# Designing a minibinder against Enhancer of rudimentary homolog

The target was Enhancer of rudimentary homolog, from Magnoliopsida.

Target sequence: MANNKHTIILMQPTPNRMTRTFMDYGSIGQAMEALCAMYEKKLRDVNPTVQNLTYDISDLFNFIDGLADLSALVYDYTIQAYLPCDRQWIKTKLHRHIRCLARDHGRLY

Starting binder sequence: EEIDEWVITVPNGDRLLEIVLERIRDNGRTRTLYQFALPDGTATVIEVADDGSIRVYRVPWRPR

A model of the two together, with the target as the first chain:
């Protein structure tokens, strides 16, 4: 149920309002995966000769903190509207998302 | 008083939802209104102030 909440990412990469964009996803998890992929693409663009990218969660958070604006809108059926979620909420969900990926690949609980 | 407005349209099932974001700066205070247009001619407004307080209310909504 919670995995199917329509999630909109609102992003302004620079202080210029013309750089504003939004992306929508079928779930919070899909939105978090997309944010990770966005950072990973930036890393590949800067490090084109590296075959296996690795990064610390703190590096991802520095990327997130470097965006001029970042927020999310998450659909809530009980109010028939999207709940606004700030940058800190996104960082918390990213952290949880990455921990879940590590658990799924390395061990079971 | 400065007002920055951002209008986005997202799919939801077989219809489009219009969401209007207004960031209002007034005397050093900032508040953000998230306005979600509904089919019945109203909109739900979620208002977030810079102190973290949140207000939720319904308003009439005029189609454009």
């Amino acid at each position: 149920m919670a995995n199917n909440k329509h999630t909109i990412i609102l992003m302004q990469p620079t202080p210029n309002r013309m750089t504003r964009t939004f992306m929508d996803y079928g779930s919070i998890g899909q939105a978090m995966e997309a944010l990770c992929a966005m950072y990973e693409k930036k890393l590949r663009d800067v490090n084109p000769t590296v075959q296996n990218l690795t990064y610390d969660i703190s590096d991802l958070f520095n990327f997130i903190d470097g965006l001029a604006d970042l927020s999310a809108l998450v659909y809530d059926y009980t109010i028939q509207a999207y709940l606004p979620c700030d940058r800190q909420w996104i960082k918390t969900k990213l952290h949880r998302h990455i921990r879940c990926l590590a658990r799924d690949h390395g061990r079971l609980y | 008083e400065e007002i920055d407005e951002w209008v986005i349209t997202v799919p939801n099932g077989d219809r489009l939802l219009e969401i209007v974001l207004e960031r209002i700066r007034d005397n050093g205070r900032t508040r953000t209104l998230y306005q979600f247009a509904l089919p019945d001619g109203t909109a739900t407004v979620i208002e977030v102030a810079d102190d973290g307080s949140i207000r939720v209310y319904r308003v009439p909504w005029r189609p454009r």

Every structure and binding outcome described here came from computation, and none was measured in an experiment.

## The binder's first strand and its charged contacts

Design 1 made the replacement V10R in the binder's first strand, where valine had rested against the target's H6, I8 and F22. It was predicted to bind far worse than the starting design, which remained the running best. The variant could not be placed on the target with confidence. A long, charged arginine probably did not fit a largely nonpolar site that had suited a compact valine.

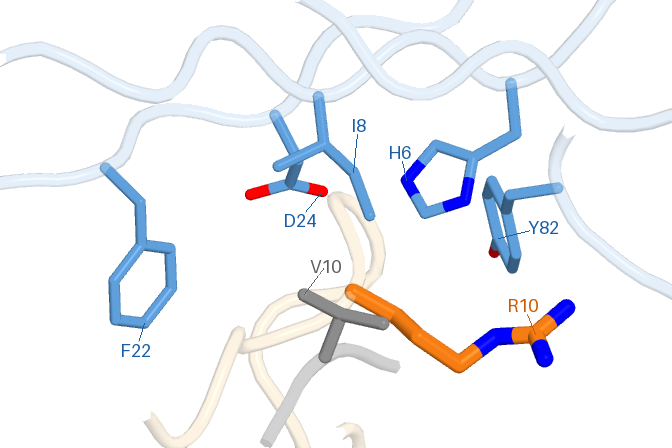
V10R, laid onto the earlier design's pose, is shown near the target's H6, I8, F22, D24 and Y82, with the old side chain gray, the new one orange and target residues blue. In every panel, a dashed line is a polar contact in that particular model; some don't hold up in repeat predictions, and the text doesn't count them.

Design 2 introduced D4P in the same strand. The aspartate had lain against the target's R17 and formed salt bridges with both R17 and R20. This replacement was predicted to be severely damaging, and no reliable binding arrangement emerged. Proline has neither a negative charge nor a backbone NH, so it may have both removed the salt bridges and distorted the strand.

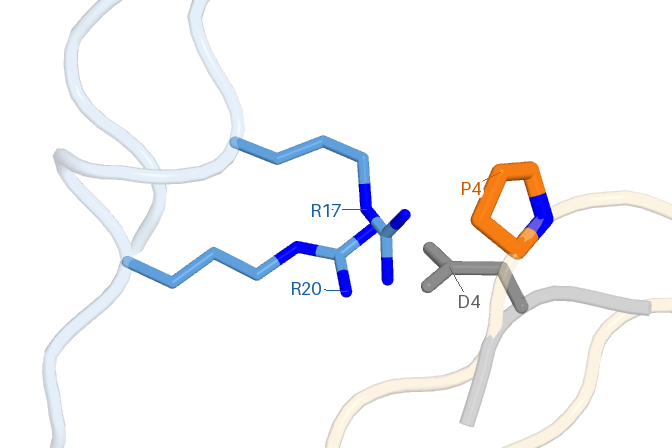
D4P is shown with the target's R17 and R20.

In design 3, I8V shortened a first-strand binder residue that touched the target's F22. The variant underperformed the running best in silico. Valine still reached F22, while the binder's V10 exchanged contact with the target's H6 for D24, and the binder's F36 gained the target's L73. Losing a single methyl group may have loosened the fit enough to shift the surrounding contacts.

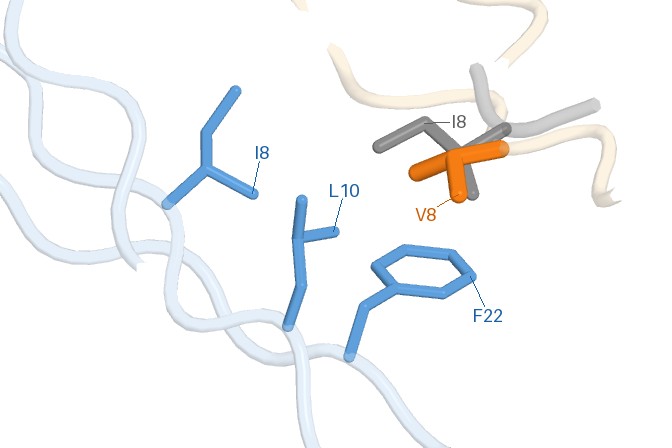
The binder's I8V is shown with the target's I8, L10 and F22.

Design 4 carried R23K in the binder's second strand, where arginine had formed a salt bridge with the target's D69. The replacement was predicted to be tolerated, with essentially no change, and it was not carried forward. Lysine made the same salt bridge, suggesting that either long, positive side chain could serve here.

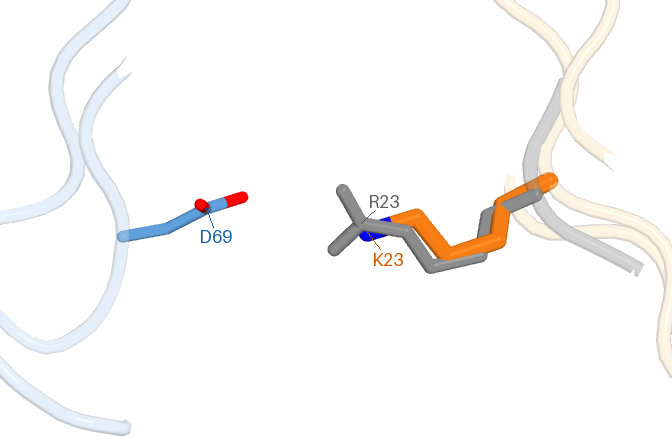
R23K is shown with the target's D69.

Design 5 used D4E to lengthen the binder's acidic partner for the target's R17 and R20. Binding was predicted to be worse. Glutamate kept both salt bridges and still lay against R17, so the contacts alone did not explain the decline. Taken with D4P, the result suggested that this position depended on aspartate's short reach as well as its charge.

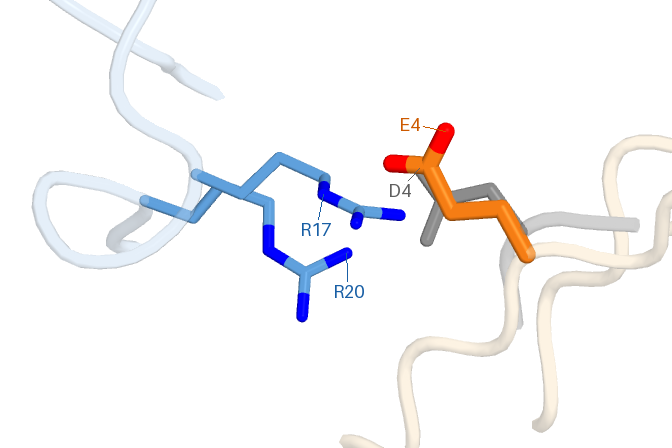
D4E is shown with the target's R17 and R20.

Design 6 tested W6L. This first-strand tryptophan of the binder had spread across the target's L10, R20, T21 and F22. The variant was predicted to bind much worse, and its position on the target became uncertain. Leucine is also hydrophobic, but it probably could not cover the surface reached by the broad, flat indole ring.

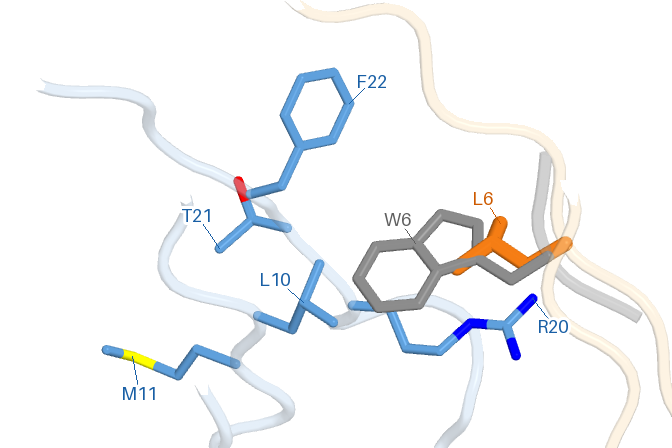
W6L, laid onto the earlier design's pose, is shown with the target's L10, M11, R20, T21 and F22.

## The binder's second strand

Design 7 made the replacement L21F, at a binder leucine that only grazed the target's L10. It underperformed in silico, and the model gave no dependable placement for the complex. The rigid ring may have crowded the interface or neighboring binder residues, although there were no reliable contacts to confirm this.

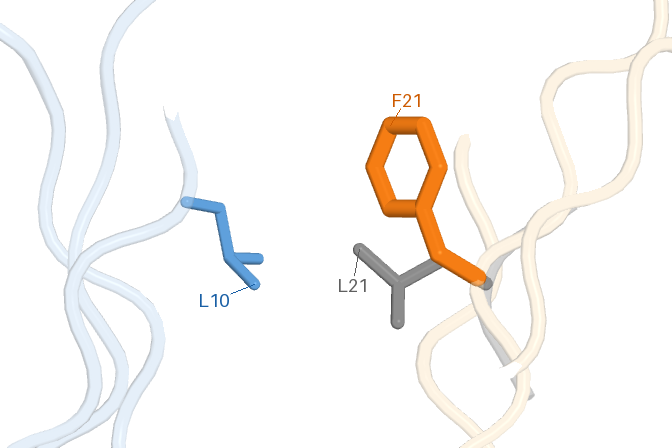
The binder's L21F is shown with the target's L10.

Design 8 introduced L17H, where the binder's leucine had leaned against the target's Y82. The replacement was predicted to be advantageous, and this design became the running best. Histidine touched both Y75 and Y82 of the target. Elsewhere, the binder's N12 gained a contact with the target's H6 and a hydrogen bond to Y82, and the binder's V10 reached the target's D24. A flat, polar ring plausibly suited the pair of tyrosines and helped the first strand settle alongside them.

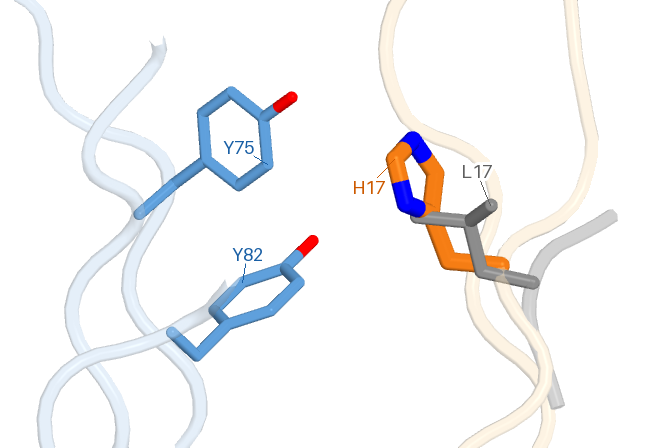
L17H is shown with the target's Y75 and Y82.

## Around the target's Q80 and A81

Design 9 added L38R to the running best, which now contained H17. The binder's L38, in the third strand, had rested on the target's Q80. The variant was predicted to bind worse. Arginine formed a hydrogen bond to Q80, but the binder's H17 lost the target's Y75, and the binder's T44 lost the target's A81. The new polar contact apparently did not make up for the lost packing.

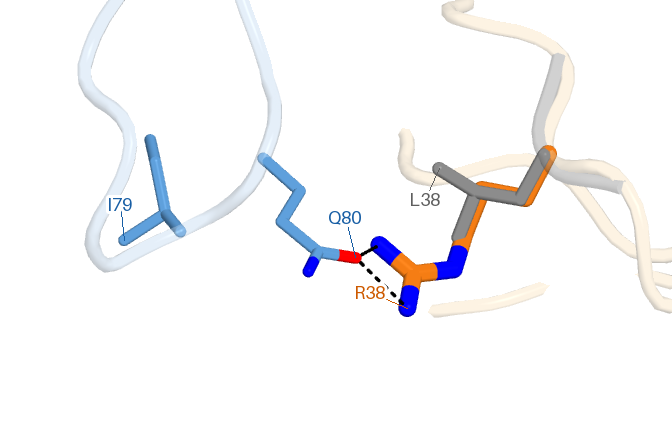
L38R is shown with the target's I79 and Q80.

Design 10 put L38K at the same binder position, again replacing the leucine beside the target's Q80. It also underperformed the running best in silico. Lysine made a hydrogen bond to the backbone of Q80, while the binder's H17 lost both target tyrosines and T44 again lost the target's A81. Both long, positive side chains seemed to gain a local bond at the cost of a close fit nearby, so neither was kept.

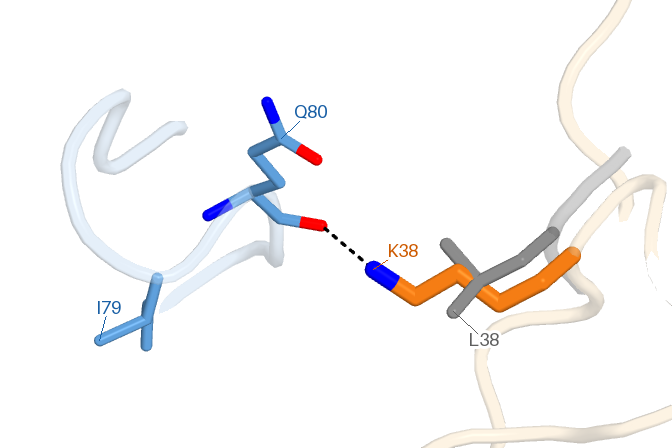
L38K is shown with the target's I79 and Q80.

In design 11, T44S altered a fourth-strand binder residue that touched the target's A81. This small replacement was predicted to be highly damaging. Serine made no persistent contact with the target. It retains threonine's hydroxyl but lacks the methyl group, which probably supplied the contact with A81. Threonine's greater preference for strands may also have mattered.

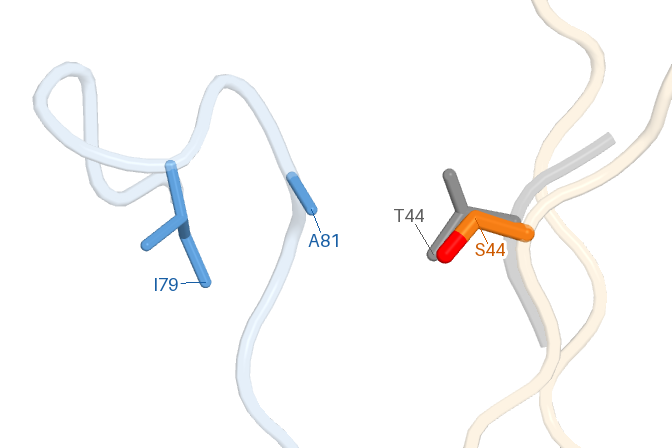
T44S is shown with the target's I79 and A81.

## Across the binder's first three strands

Design 12 made the replacement I8M. In the running best, the binder's isoleucine touched the target's I8 and F22. The variant was predicted to bind far worse. Methionine kept F22 but contacted the target's L10 in place of I8, and the binder's V10 lost the target's H6. As with valine, hydrophobic character alone seemed insufficient, and the flexible, unbranched chain probably filled the space less well than isoleucine.

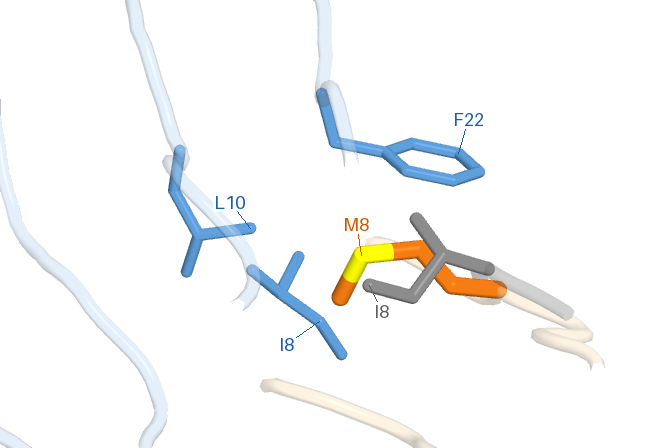
The binder's I8M is shown with the target's I8, L10 and F22.

Design 13 introduced E22V in the binder's second strand, where glutamate had made no lasting contact with the target. It outperformed the running best in silico and took its place, carrying both L17H and E22V. Valine made no lasting target contact either, so the contacts did not explain the gain. One possibility is that valine, which favors strands, steadied the sheet that presented the binding residues.

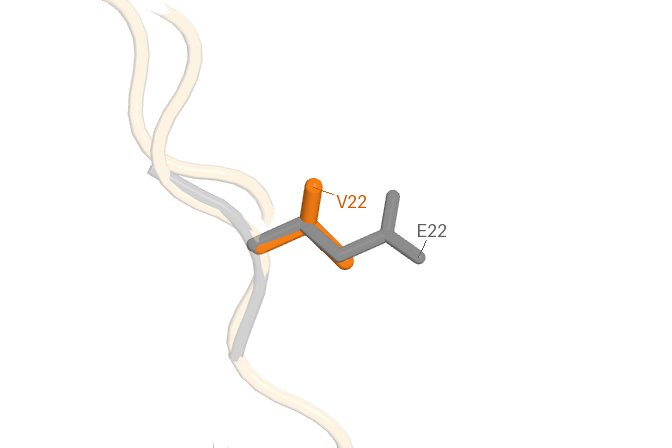
The binder's E22V is shown, with no target residue close enough to be drawn.

Design 14 tested F36I in the binder's third strand, where phenylalanine had lain against the target's A81 and Y82. Predicted binding was much worse. Isoleucine kept A81 but lost Y82. The binder's V10 also lost the target's D24, and L38 lost the target's Q80. The smaller, branched side chain probably could not span the site as the phenyl ring had.

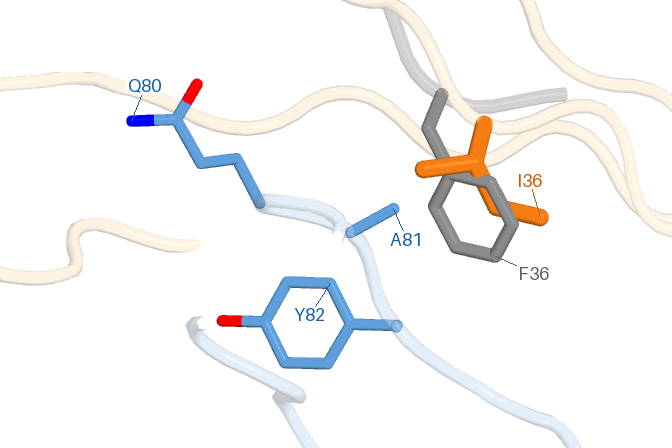
F36I is shown with the target's Q80, A81 and Y82.

Design 15 carried N12H in the binder's first strand. The asparagine had touched the target's H6 and formed a hydrogen bond to Y82. The variant was predicted to bind about as well as the running best, which kept its asparagine. Histidine retained H6 and gained the target's Y75, but gave up the hydrogen bond. The gain and the loss may have roughly canceled.

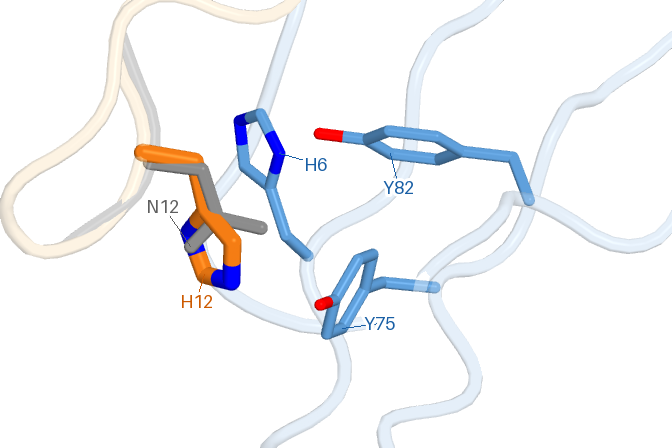
N12H is shown with the target's H6, Y75 and Y82.

## Around the target's P84, F22 and Y82

Design 16 made the replacement I54R in the binder's fifth strand, where isoleucine had no consistent contact with the target. It was predicted to bind better and became the running best, adding R54 to H17 and V22. Arginine lay against the target's P84 and formed a hydrogen bond to its backbone, although the binder's L38 lost the target's Q80. Arginine's length probably let it reach surface that isoleucine could not, with its aliphatic stem suited to proline and its tip to a backbone carbonyl.

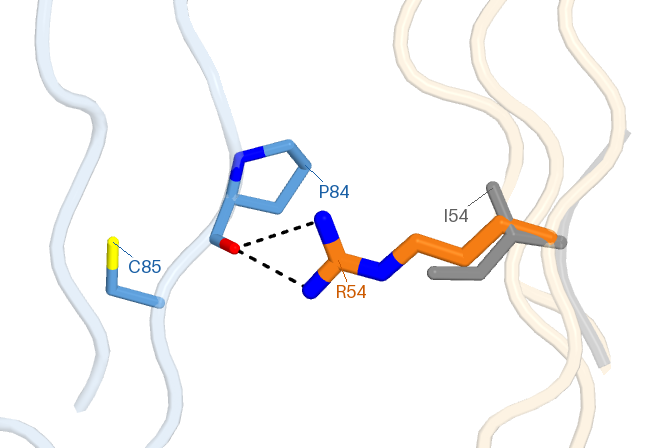
I54R is shown with the target's P84 and C85.

Design 17 introduced I8E, replacing the binder isoleucine that sat against the target's F22. It underperformed in silico by a wide margin. Glutamate touched the target's T21 and F22, while the binder's W6 left those residues for the target's M11, Q12 and D69. The binder's E2 also lost a salt bridge with the target's R17. A charge beside the aromatic F22 probably disturbed the seating of the first strand. With valine and methionine also faring worse, the site appeared to need both isoleucine's shape and its nonpolar character.

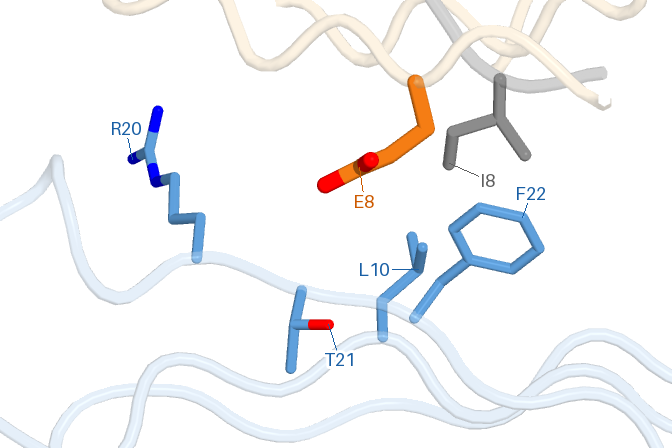
The binder's I8E is shown with the target's L10, R20, T21 and F22.

In design 18, F36W enlarged the binder's aromatic residue beside the target's A81 and Y82. The replacement was predicted to be strongly damaging, and it was not kept. Tryptophan retained Y82 but lost A81, and the binder's H17 lost both the target's Y75 and Y82. The larger ring may have pushed these neighbors apart. Isoleucine and tryptophan each kept only one of phenylalanine's partners, suggesting a site closely matched to a phenyl ring.

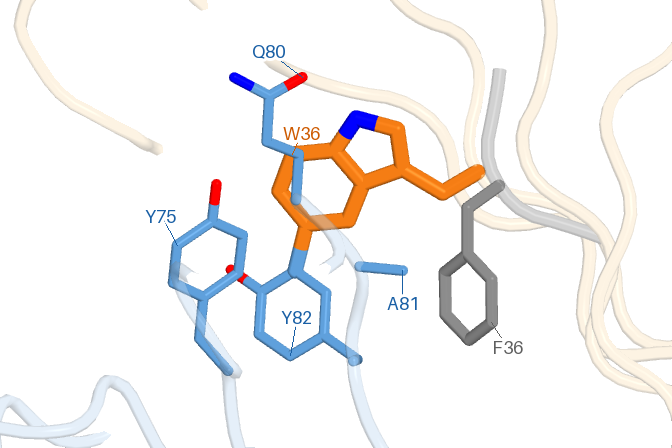
F36W is shown with the target's Y75, Q80, A81 and Y82.

## What the target wants from a binder

The best design overall was design 16, which combined L17H, E22V and I54R. It was predicted to bind far better than the starting design, and its interface was modelled with confidence.

Final binder sequence: EEIDEWVITVPNGDRLHEIVLVRIRDNGRTRTLYQFALPDGTATVIEVADDGSRRVYRVPWRPR

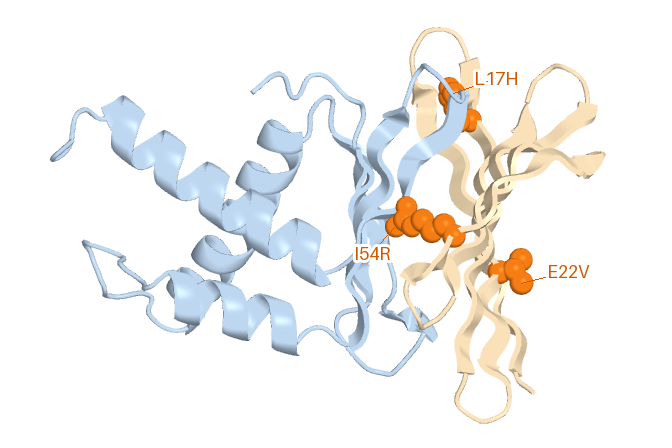
The whole final complex is shown with the target pale blue, the binder pale orange and the side chains that differ from the start as orange spheres.

The predictions favored closely fitted nonpolar side chains around the target's F22: a broad tryptophan at binder position 6, isoleucine at 8 and a compact valine at 10. Beside these, a short aspartate at binder position 4 suited the target's R17 and R20, supported by the binder's E2 salt bridge to R17 and E5 backbone hydrogen bond to R20. The target's D69 accepted either arginine or lysine at binder position 23.

Around the target's Y75, A81 and Y82, the predictions favored histidine at binder position 17, phenylalanine at 36 and threonine at 44, with asparagine or histidine at 12. Arginine at binder position 54 extended the interface at the target's P84, and valine was preferred to glutamate at binder position 22 without a direct contact. The binder's I19, Y34 and I46 together covered the target's L73, Y82 and P84, but were never varied.

The predictions argued against charge at binder positions 8 and 10, long positive side chains at 38, proline or glutamate at 4, and larger rings at 21 and 36. They also disfavored trimming the binder's W6, I8, F36 or T44. Overall, they favored preserving the shapes in the central patches and adding contacts where the existing fit was largely left intact.